# Tuning a nanobody against ribosomal protein uS11

The target was the bacterial small ribosomal subunit protein uS11.

Target sequence: MARPQRTRRDRRTARKEKKNVPTGQVHIHASFNNTIVTITDLQGNTLCWASSGSAGFKGSRKSTPFAGQLAAQSAAQTARADFNMREVDVFVKGPGPGRESSVRSVQAAGLIVRSITDITPLPHNGCRPPKKRRV

Starting nanobody, numbered sequentially rather than by an antibody scheme: EVQLVESGGGLVQPGGSLRLSCAASGRTFSINSMGWFRQAPGQEREFVALIVLEDGDTDYSDSAKGRFTISRDNAKNTVYLQMNSLKPEDTGVYFCAAEVLLGRLSNYWGQGTQVTVSS

The predicted pose of the binder on its target:
């Protein structure tokens, strides 16, 4: 009793872009040792990410502004290529050396930056009672 | 071509501990970093922890910091997530993820392992 052999054509079909996320978020975590760039949709679901280590730098070189630029560029390019992303809100956290350059790299990679929010811990809201007029 | 297989999920009481493992196979020499993401029922997949394999540097979400520890064993191509002081809100499917640079940047995901924190 022979069973018909099924055709395996579905393996040779190129996978179509199954997700179209034209607007999303870029989360840049710029620590002293690393820059980690995460691309999400507006609901916060992670789509792709890159670290300064993935840019091919090792040791102290991965903590440079240039390594952070390449991490941001890589993640942003993937977001554009794989998810058709066009616009982002950017969130930056941390004082690391790749902080400013990473933000610029997102723009340079062709994503339209709608907003940039620095979420590095800061003194709370502006309605604070000034203590010694130091801040 | 990287495959990731998670293990170590299960049912645990609040305040308990669990250790997740993620074994990588395939072209593991090109993995630059690995991490953990989780998805609670009815919610989006969210970042939990990341480790850079070359130097062991880590990053954590706010909800994980102080309670979870990511670590690695490069000889076994495996990363671990030690989860302590577990809470019901930690319930979800935990996915291992890898950042691969092989000519281009690619991300790979495992199948997920269920973690349930319940009395």
């Amino acid at each position: 009793m022979a069973r018909p052999q099924r055709t395996r054509r579905d393996r040779r079909t190129a996978r179509k872009e199954k997700k179209n996320v034209p607007t999303g978020q870029v989360h840049i975590h710029a620590s002293f040792n690393n820059t980690i760039v995460t691309i999400t949709d507006l609901q916060g679901n992670t789509l792709c990410w890159a670290s300064s280590g993935s840019a091919g730098f090792k040791g102290s070189r991965k903590s440079t502004p240039f390594a952070g630029q390449l991490a941001a560029q890589s993640a942003a390019q993937t977001a554009r290529a794989d998810f058709n992303m066009r616009e982002v809100d950017v969130f930056v956290k941390g004082p690391g050396p790749g902080r400013e350059s990473s933000v610029r790299s997102v723009q340079a990679a062709g994503l339209i930056v709608r907003s940039i929010t620095d979420i590095t811990p800061l003194p709370h809201n502006g309605c604070r009672p000034p203590k010694k007029r130091r801040v | 071509e990287v495959q990731l297989v998670e293990s170590g999920g299960g049912l645990v009481q609040p305040g308990g501990s669990l250790r997740l493992s993620c074994a990588a196979s395939g072209r593991t020499f090109s993995i630059n970093s690995m991490g953990w993401f989780r998805q609670a029922p009815g919610q989006e997949r969210e970042f939990v922890a990341l480790i850079v394999l070359e130097d062991g540097d880590t990053d954590y979400s706010d909800s994980a910091k102080g309670r979870f520890t990511i670590s690695r064993d490069n000889a076994k191509n495996t990363v671990y997530l030690q989860m302590n002081s577990l809470k019901p809100e930690d319930t979800g499917v935990y996915f291992c993820a890898a950042e691969v640079l092989l000519g281009r940047l690619s991300n790979y995901w495992g199948q997920g392992t269920q973690v349930t924190v319940s009395s």

All structures and effects on binding described here came from computational prediction, not from laboratory measurement.

## Around the target's Trp49 and Lys62

The first trial combined Asn32→Asp in the binder's CDR1 with Leu50→Ile and Glu54→Ser in CDR2. The thing to know about this set is that it was predicted to strengthen the interaction. Ile50 lay against the target's Ile36 and Trp49, as leucine had. Asp32 only grazed the target's Ser54, where asparagine had packed, and binder position 54 made no lasting contact in either form. Elsewhere, the binder's Asp59 gained a hydrogen bond to the backbone of the target's Asn34. A subtle resettling of CDR2 may have helped, but no single mutation could be credited. All three were carried forward as the parent sequence, the best design so far.

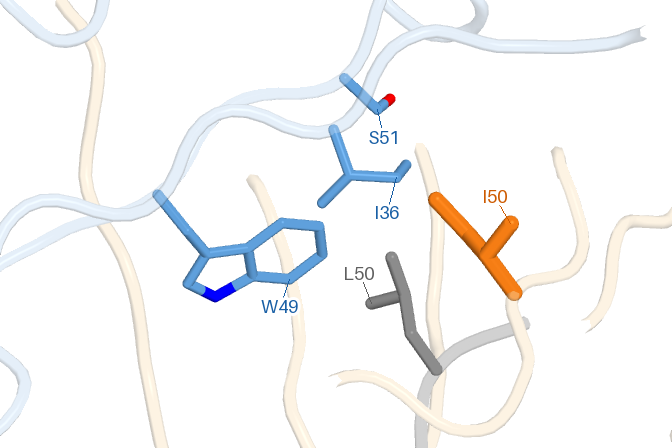
Leu50→Ile beside the target's Ile36, Trp49 and Ser51, with the old side chain in gray, the new one in orange and target residues in blue. These views use one predicted model apiece and draw its polar contacts as dashes; the text goes by what most predictions agree on, which may be fewer bonds.

The next trial paired Asp55→Trp in CDR2 with Asn107→Trp in CDR3. In silico, affinity fell far below that of the parent sequence. Asp55 had formed a salt bridge with the target's Lys62, while Asn107 had rested on the target's Cys48 and Trp49 and hydrogen-bonded to the Trp49 backbone. The variant could not be placed reliably, so its contacts were unknown. Bulky indole rings were plausibly poor substitutes for these short polar groups.

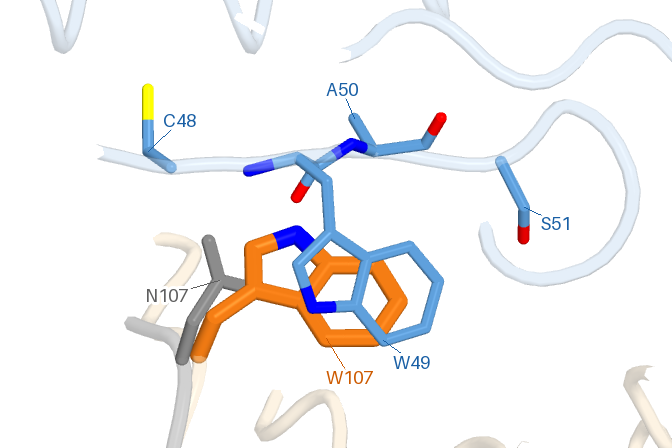
Asn107→Trp near the target's Cys48 and Trp49, with the variant laid onto the pose of the parent sequence.

Asp55→Thr and Thr58→Ala in CDR2 were then tried with Leu105→Ile in CDR3. The computed reading was a probable loss in affinity. In the parent sequence, Thr58 had brushed the target's Asn33 and Asn34, and Leu105 had leaned on its Ala50. No dependable arrangement emerged for the variant. Neutral threonine could not replace the salt bridge from Asp55 to the target's Lys62, which offered one possible explanation.

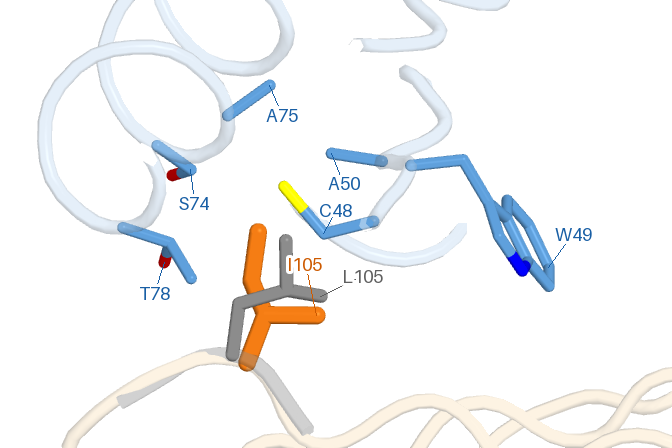
Leu105→Ile among the target's Trp49, Ala50, Ser74 and Thr78.

Asp32→Leu and Asn107→Leu followed. Judged against the parent sequence, they conferred greatly diminished predicted binding, and the complex was left uncertain. Asp32 had made only glancing contact with the target's Ser54, so suspicion fell more on position 107. Leucine is close to asparagine in size, but its side chain cannot hydrogen-bond to an exposed strand backbone such as that of the target's Trp49.

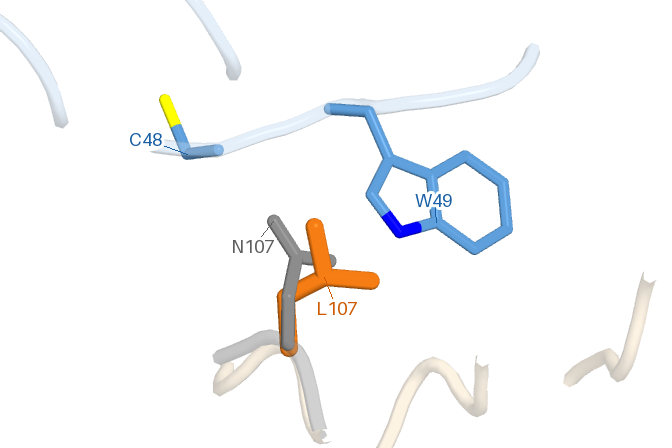
Asn107→Leu beside the target's Cys48 and Trp49, with the variant superimposed on the pose of the parent sequence.

## The target's Ser51 and the adjoining loop

Val52→Gln in CDR2 came with Glu99→His in CDR3. Compared with the parent sequence, the variant's modelled hold on the target was much looser. Val52 had sat against the target's Gly53. Glu99 had stretched across the target's Trp49, Ala50 and Ser54, hydrogen-bonding to Ser54 and to both the backbone and side chain of Ser51. A histidine ring would probably struggle to copy that carboxylate's reach and geometry, although there was no trustworthy structure to check.

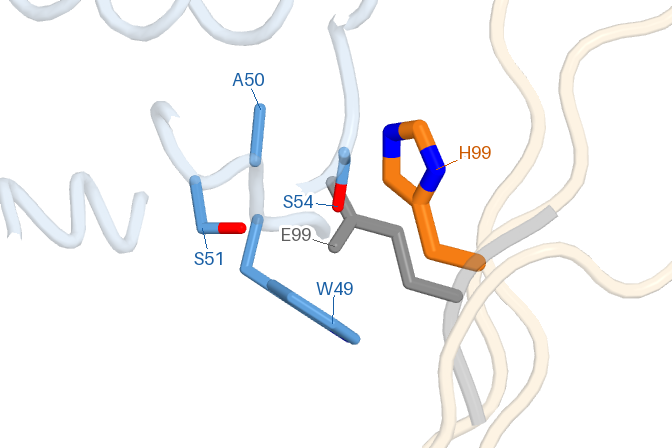
Glu99→His facing the target's Trp49, Ala50, Ser51 and Ser54.

Leu101→Lys and Gly103→Pro both altered CDR3. The main point about this pair is that it strengthened the predicted interaction. Leu101 had simply rested on the target's Ser54, whereas Lys101 hydrogen-bonded to the target's backbone at Ser51 and Gly53. Lysine's long, amine-tipped chain is well suited to reaching backbone carbonyls. Pro103, like the glycine before it, had no consistent target partner, though it may have stiffened the loop. The binder's Glu99 gained packing against the target's Ser51 but lost its bond to Ser54, and the binder's Asp59 lost its bond to the target's Asn34 backbone. Both mutations joined the parent sequence.

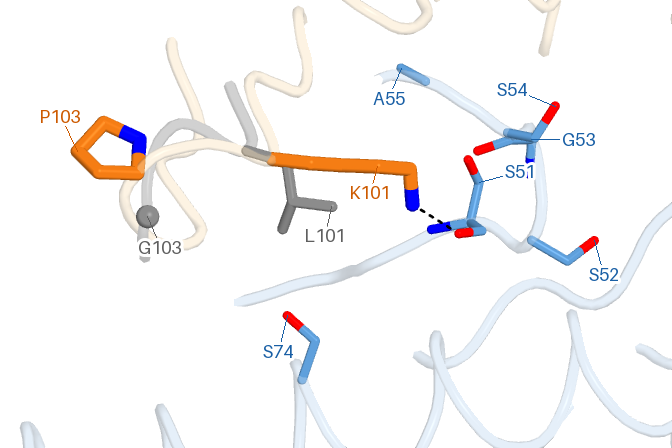
Leu101→Lys and Gly103→Pro with the target's Ser51 to Ala55 stretch and Ser74.

## The target's Asn34, Ala50 and their neighbours

Ser54→Thr and Asp59→Tyr were tried together in the binder's CDR2. Computed affinity declined relative to the parent sequence. Asp59 had hydrogen-bonded to the target's His29 and Ser31 and packed against Asn34. In a shifted pose, Tyr59 lay against the target's Asn33, Asn34 and Gly53 and bonded to Lys62 instead. Binder position 54 lost a faint contact with the target's Ser54, and the binder's Glu99 stopped packing against the target's Ser51. The ring's new contacts apparently did not repay those given up.

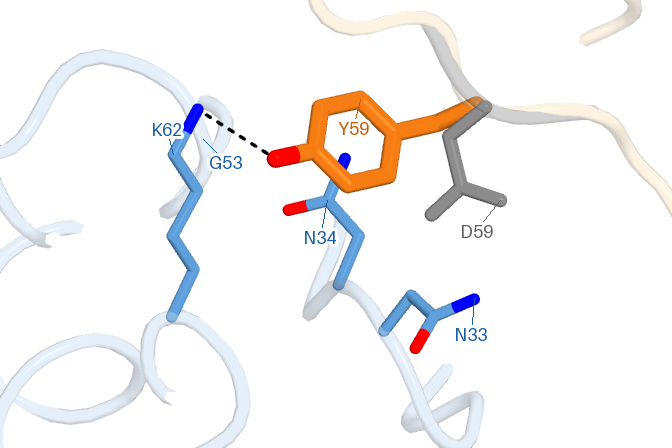
Asp59→Tyr among the target's Asn33, Asn34, Gly53 and Lys62, with the old binder laid onto the new pose.

For Asp32→Leu with Leu105→Met, the prediction read as a likely loss in affinity. Asp32 had by then no stable contact, and Leu105 had been seated against the target's Ala50 and Ser74. Both new side chains settled on the target's Ser54 instead. The binder's Glu99 regained its bond to that serine, while its Lys101 lost the bond to the target's Ser51 backbone. Extra contact with Ser54 seemed a poor exchange for these losses.

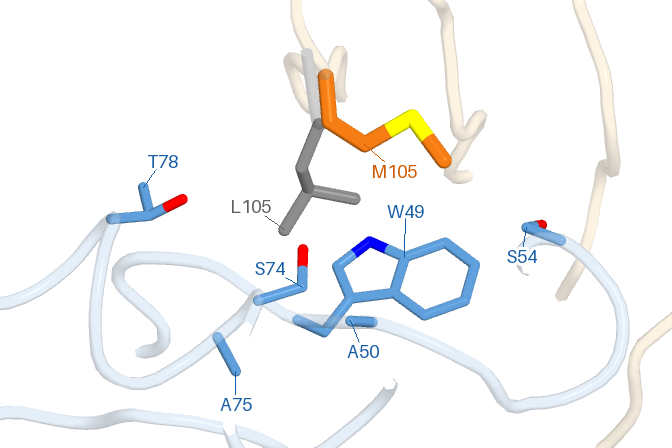
Leu105→Met near the target's Ala50, Ser54 and Ser74.

Thr58→Pro, Asp59→Gly and Leu105→Ile came next. Set against the parent sequence, they gave sharply reduced predicted binding. Ile105 kept leucine's contacts with the target's Ala50 and Ser74, which pointed toward the CDR2 mutations. Gly59, lacking a side chain, lost the hydrogen bonds to the target's His29 and Ser31 and only skimmed Asn34, while Pro58 lost threonine's light contacts. Packing also disappeared between the binder's Glu44 and the target's Gly44, and between the binder's Glu99 and the target's Ser51. Adjacent proline and glycine may have disturbed the backbone as well.

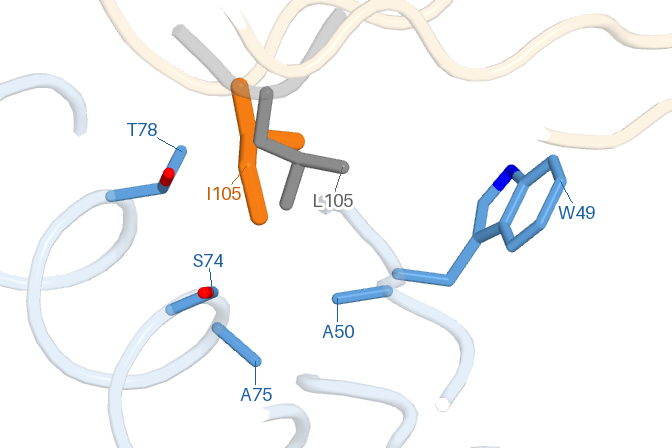
Leu105→Ile beside the target's Ala50, Ser74, Ala75 and Thr78.

## Along the target from Trp49 to Ser54

Gly35→Ala in CDR1 was combined with Val52→Thr in CDR2. Judged against the parent sequence, the variant's predicted hold was firmer. Glycine had made no regular contact, but alanine's methyl group reached the target's Trp49, plausibly filling a small gap beside the ring. Thr52 exchanged valine's packing against the target's Gly53 for light contacts with Asn34, Gly53, Ser54 and Lys62, a polar neighbourhood that may suit a hydroxyl. Their contributions could not be separated, and both entered the parent sequence.

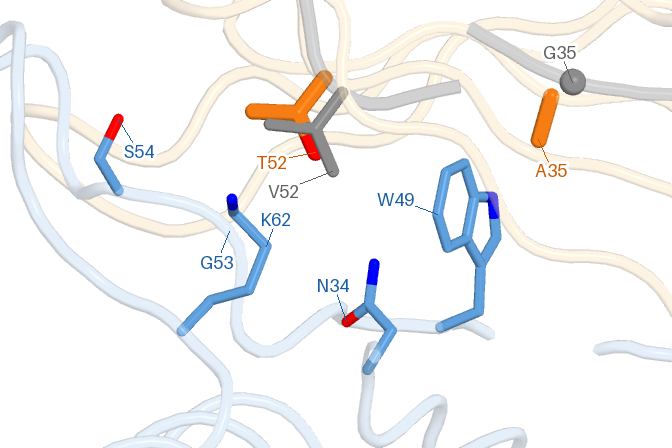
Val52→Thr and Gly35→Ala with the target's Asn34, Trp49, Gly53, Ser54 and Lys62.

Asp32→Asn and Lys101→Leu restored two starting residues. The thing to know about these reversions is that they were predicted to weaken the interaction greatly. Leu101 still lay against the target's Ser54, but lost lysine's packing against Gly53 and its bonds to the Ser51 and Gly53 backbone. Binder position 32 merely traded a faint contact with the target's Ala55 for equally faint ones nearby. The binder's Glu99 left the target's Ala50 and engaged Ser54. Together with the earlier gain when lysine arrived, this suggested that its backbone bonds mattered.

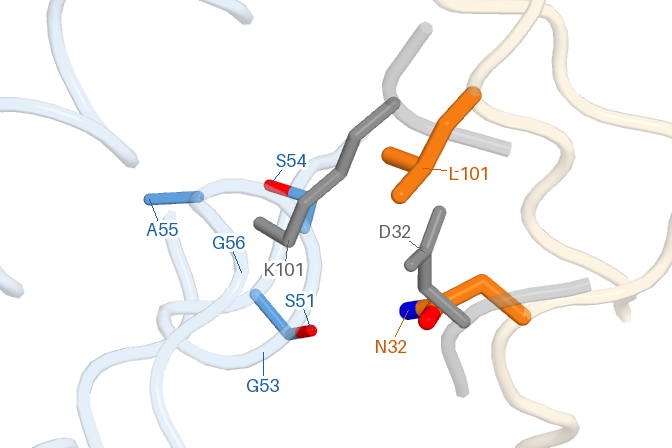
Lys101→Leu and Asp32→Asn beside the target's Ser51, Gly53, Ser54 and Ala55.

Ala97→Met and Leu105→Ile were paired in CDR3. In silico, affinity dropped steeply from that of the parent sequence. Ala97 had touched the target's Trp49, and Leu105 its Ala50 and Ser74, but the variant found no convincing placement. Since Ile105 had preserved those contacts in an earlier trial, the likelier cause was methionine crowding a space suited to alanine.

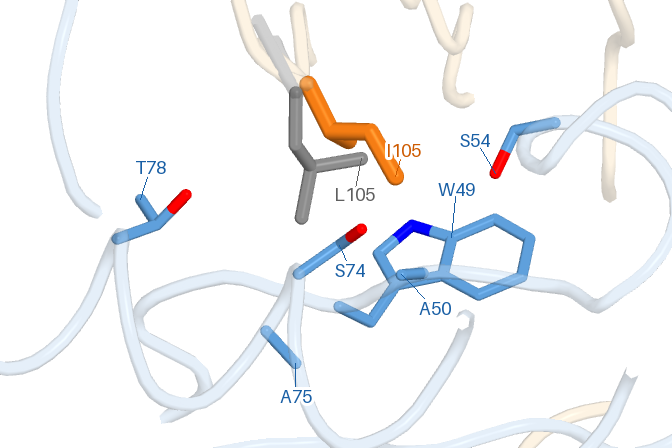
Leu105→Ile with the target's Trp49, Ala50, Ser54 and Ser74.

With Glu99→Gln and Lys101→Leu, the modelled verdict was a probable large loss in affinity. Gln99 kept contact with the target's Trp49 and the bond to its Ser51 backbone, but stopped packing against Ala50 and Ser51 and switched its other bond from Ser51 to Ser54. Leu101 gave up lysine's backbone bonds and scarcely reached the target's Ser54. Farther away, the binder's Ile50 came off the target's Ile36, and its Asp59 lost the bond to the target's His29. The charged pair may have helped to seat the whole binding face.

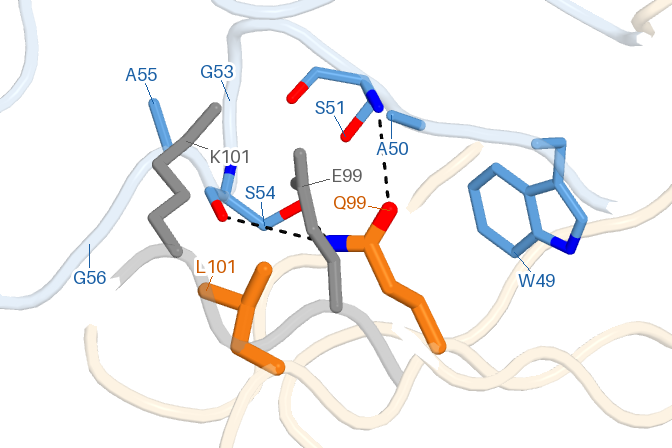
Glu99→Gln and Lys101→Leu along the target's Trp49, Ala50, Ser51, Gly53 and Ser54.

## The charged contacts of CDR2 and CDR3

Asp55→Glu, Asp57→Lys and Glu99→Tyr were made together. Relative to the parent sequence, they conferred far poorer predicted binding. Both aspartates had formed salt bridges with the target's Lys62, and Glu99 had bonded to its Ser51. Lys57 might have been repelled by the target's lysine, and Tyr99 might have been too bulky, but the variant's position was too uncertain to tell.

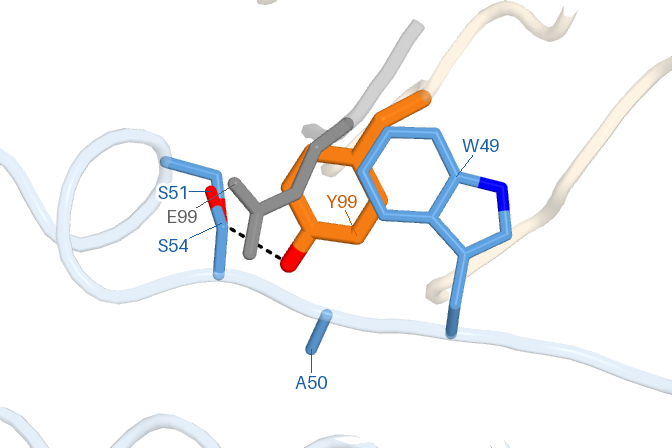
Glu99→Tyr next to the target's Trp49, Ala50, Ser51 and Ser54.

Asp55→Arg, Asp57→Glu and Asp59→Arg all fell in CDR2. The variant's computed grip was much looser than that of the parent sequence. The salt bridges to the target's Lys62 vanished: Arg55 only brushed the target's Ala55, and Glu57, though still acidic, found no lasting partner. Arg59 lay against the target's Asn34 without bonding to His29 or Ser31. The binder's Phe47 also left the target's His29, and its Lys101 lost the bond to the target's Gly53. This patch appeared to prefer short acidic side chains.

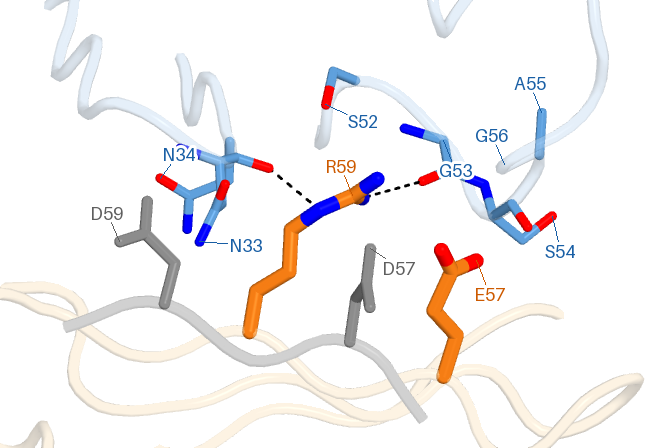
Asp59→Arg and Asp57→Glu near the target's Asn33, Asn34 and Ser52 to Gly56 stretch.

Glu99→Gln was also tried with Arg104→Tyr in CDR3. What matters about this pair is that it greatly weakened the predicted interaction. Arg104 had formed a salt bridge with the target's Asp82, whereas tyrosine made no sustained contact. Gln99 again kept the bond to the target's Ser51 backbone but traded the Ser51 side chain for Ser54. The binder's Lys101 lost its backbone bonds and its packing against the target's Ser54, and the binder's Asp32, Ser33 and Leu102 met that serine instead. One possibility was that Glu99's charge had helped to position Lys101.

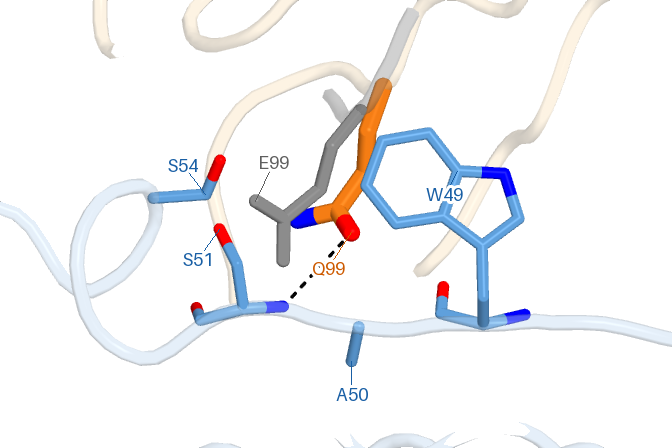
Glu99→Gln beside the target's Trp49, Ala50, Ser51 and Ser54.

## The interface as a whole

The best design carried Asn32→Asp, Gly35→Ala, Leu50→Ile, Val52→Thr, Glu54→Ser, Leu101→Lys and Gly103→Pro. It was predicted to bind far better than the starting nanobody, with a confidently modelled interface.

Final sequence: EVQLVESGGGLVQPGGSLRLSCAASGRTFSIDSMAWFRQAPGQEREFVAIITLSDGDTDYSDSAKGRFTISRDNAKNTVYLQMNSLKPEDTGVYFCAAEVKLPRLSNYWGQGTQVTVSS

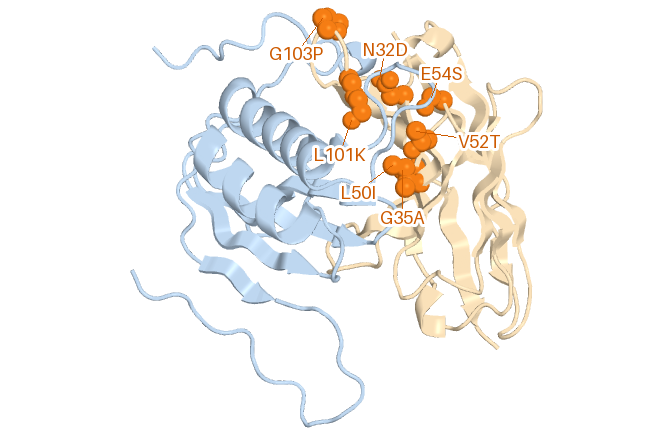
The whole final complex, with the target in pale blue, the binder in pale orange and side chains that differ from the start as orange spheres.

The predictions favored a close-fitting nonpolar surface around the target's Trp49, built from the binder's small Ala35 and Ala97 and its larger Phe37, Ile50 and Trp109. Nearby, they favored leucine at binder position 105 against the target's Ala50 and Ser74.

Around that core they favored specific polar partners. In CDR3, Glu99 bonded to the target's Ser51, Lys101 to its Ser51 and Gly53 backbone, and Asn107 to its Trp49 backbone, while Arg104 paired with its Asp82. In CDR2, Asp55 and Asp57 faced the target's Lys62, and Asp59 its His29 and Ser31.

Because mutations always came in groups, these individual preferences remained inferences. On that footing, the predictions argued against bulk at binder position 97, hydrophobic residues at 101 or 107, removing or reversing the charges at 55, 57 and 59, and replacing Glu99, even with glutamine.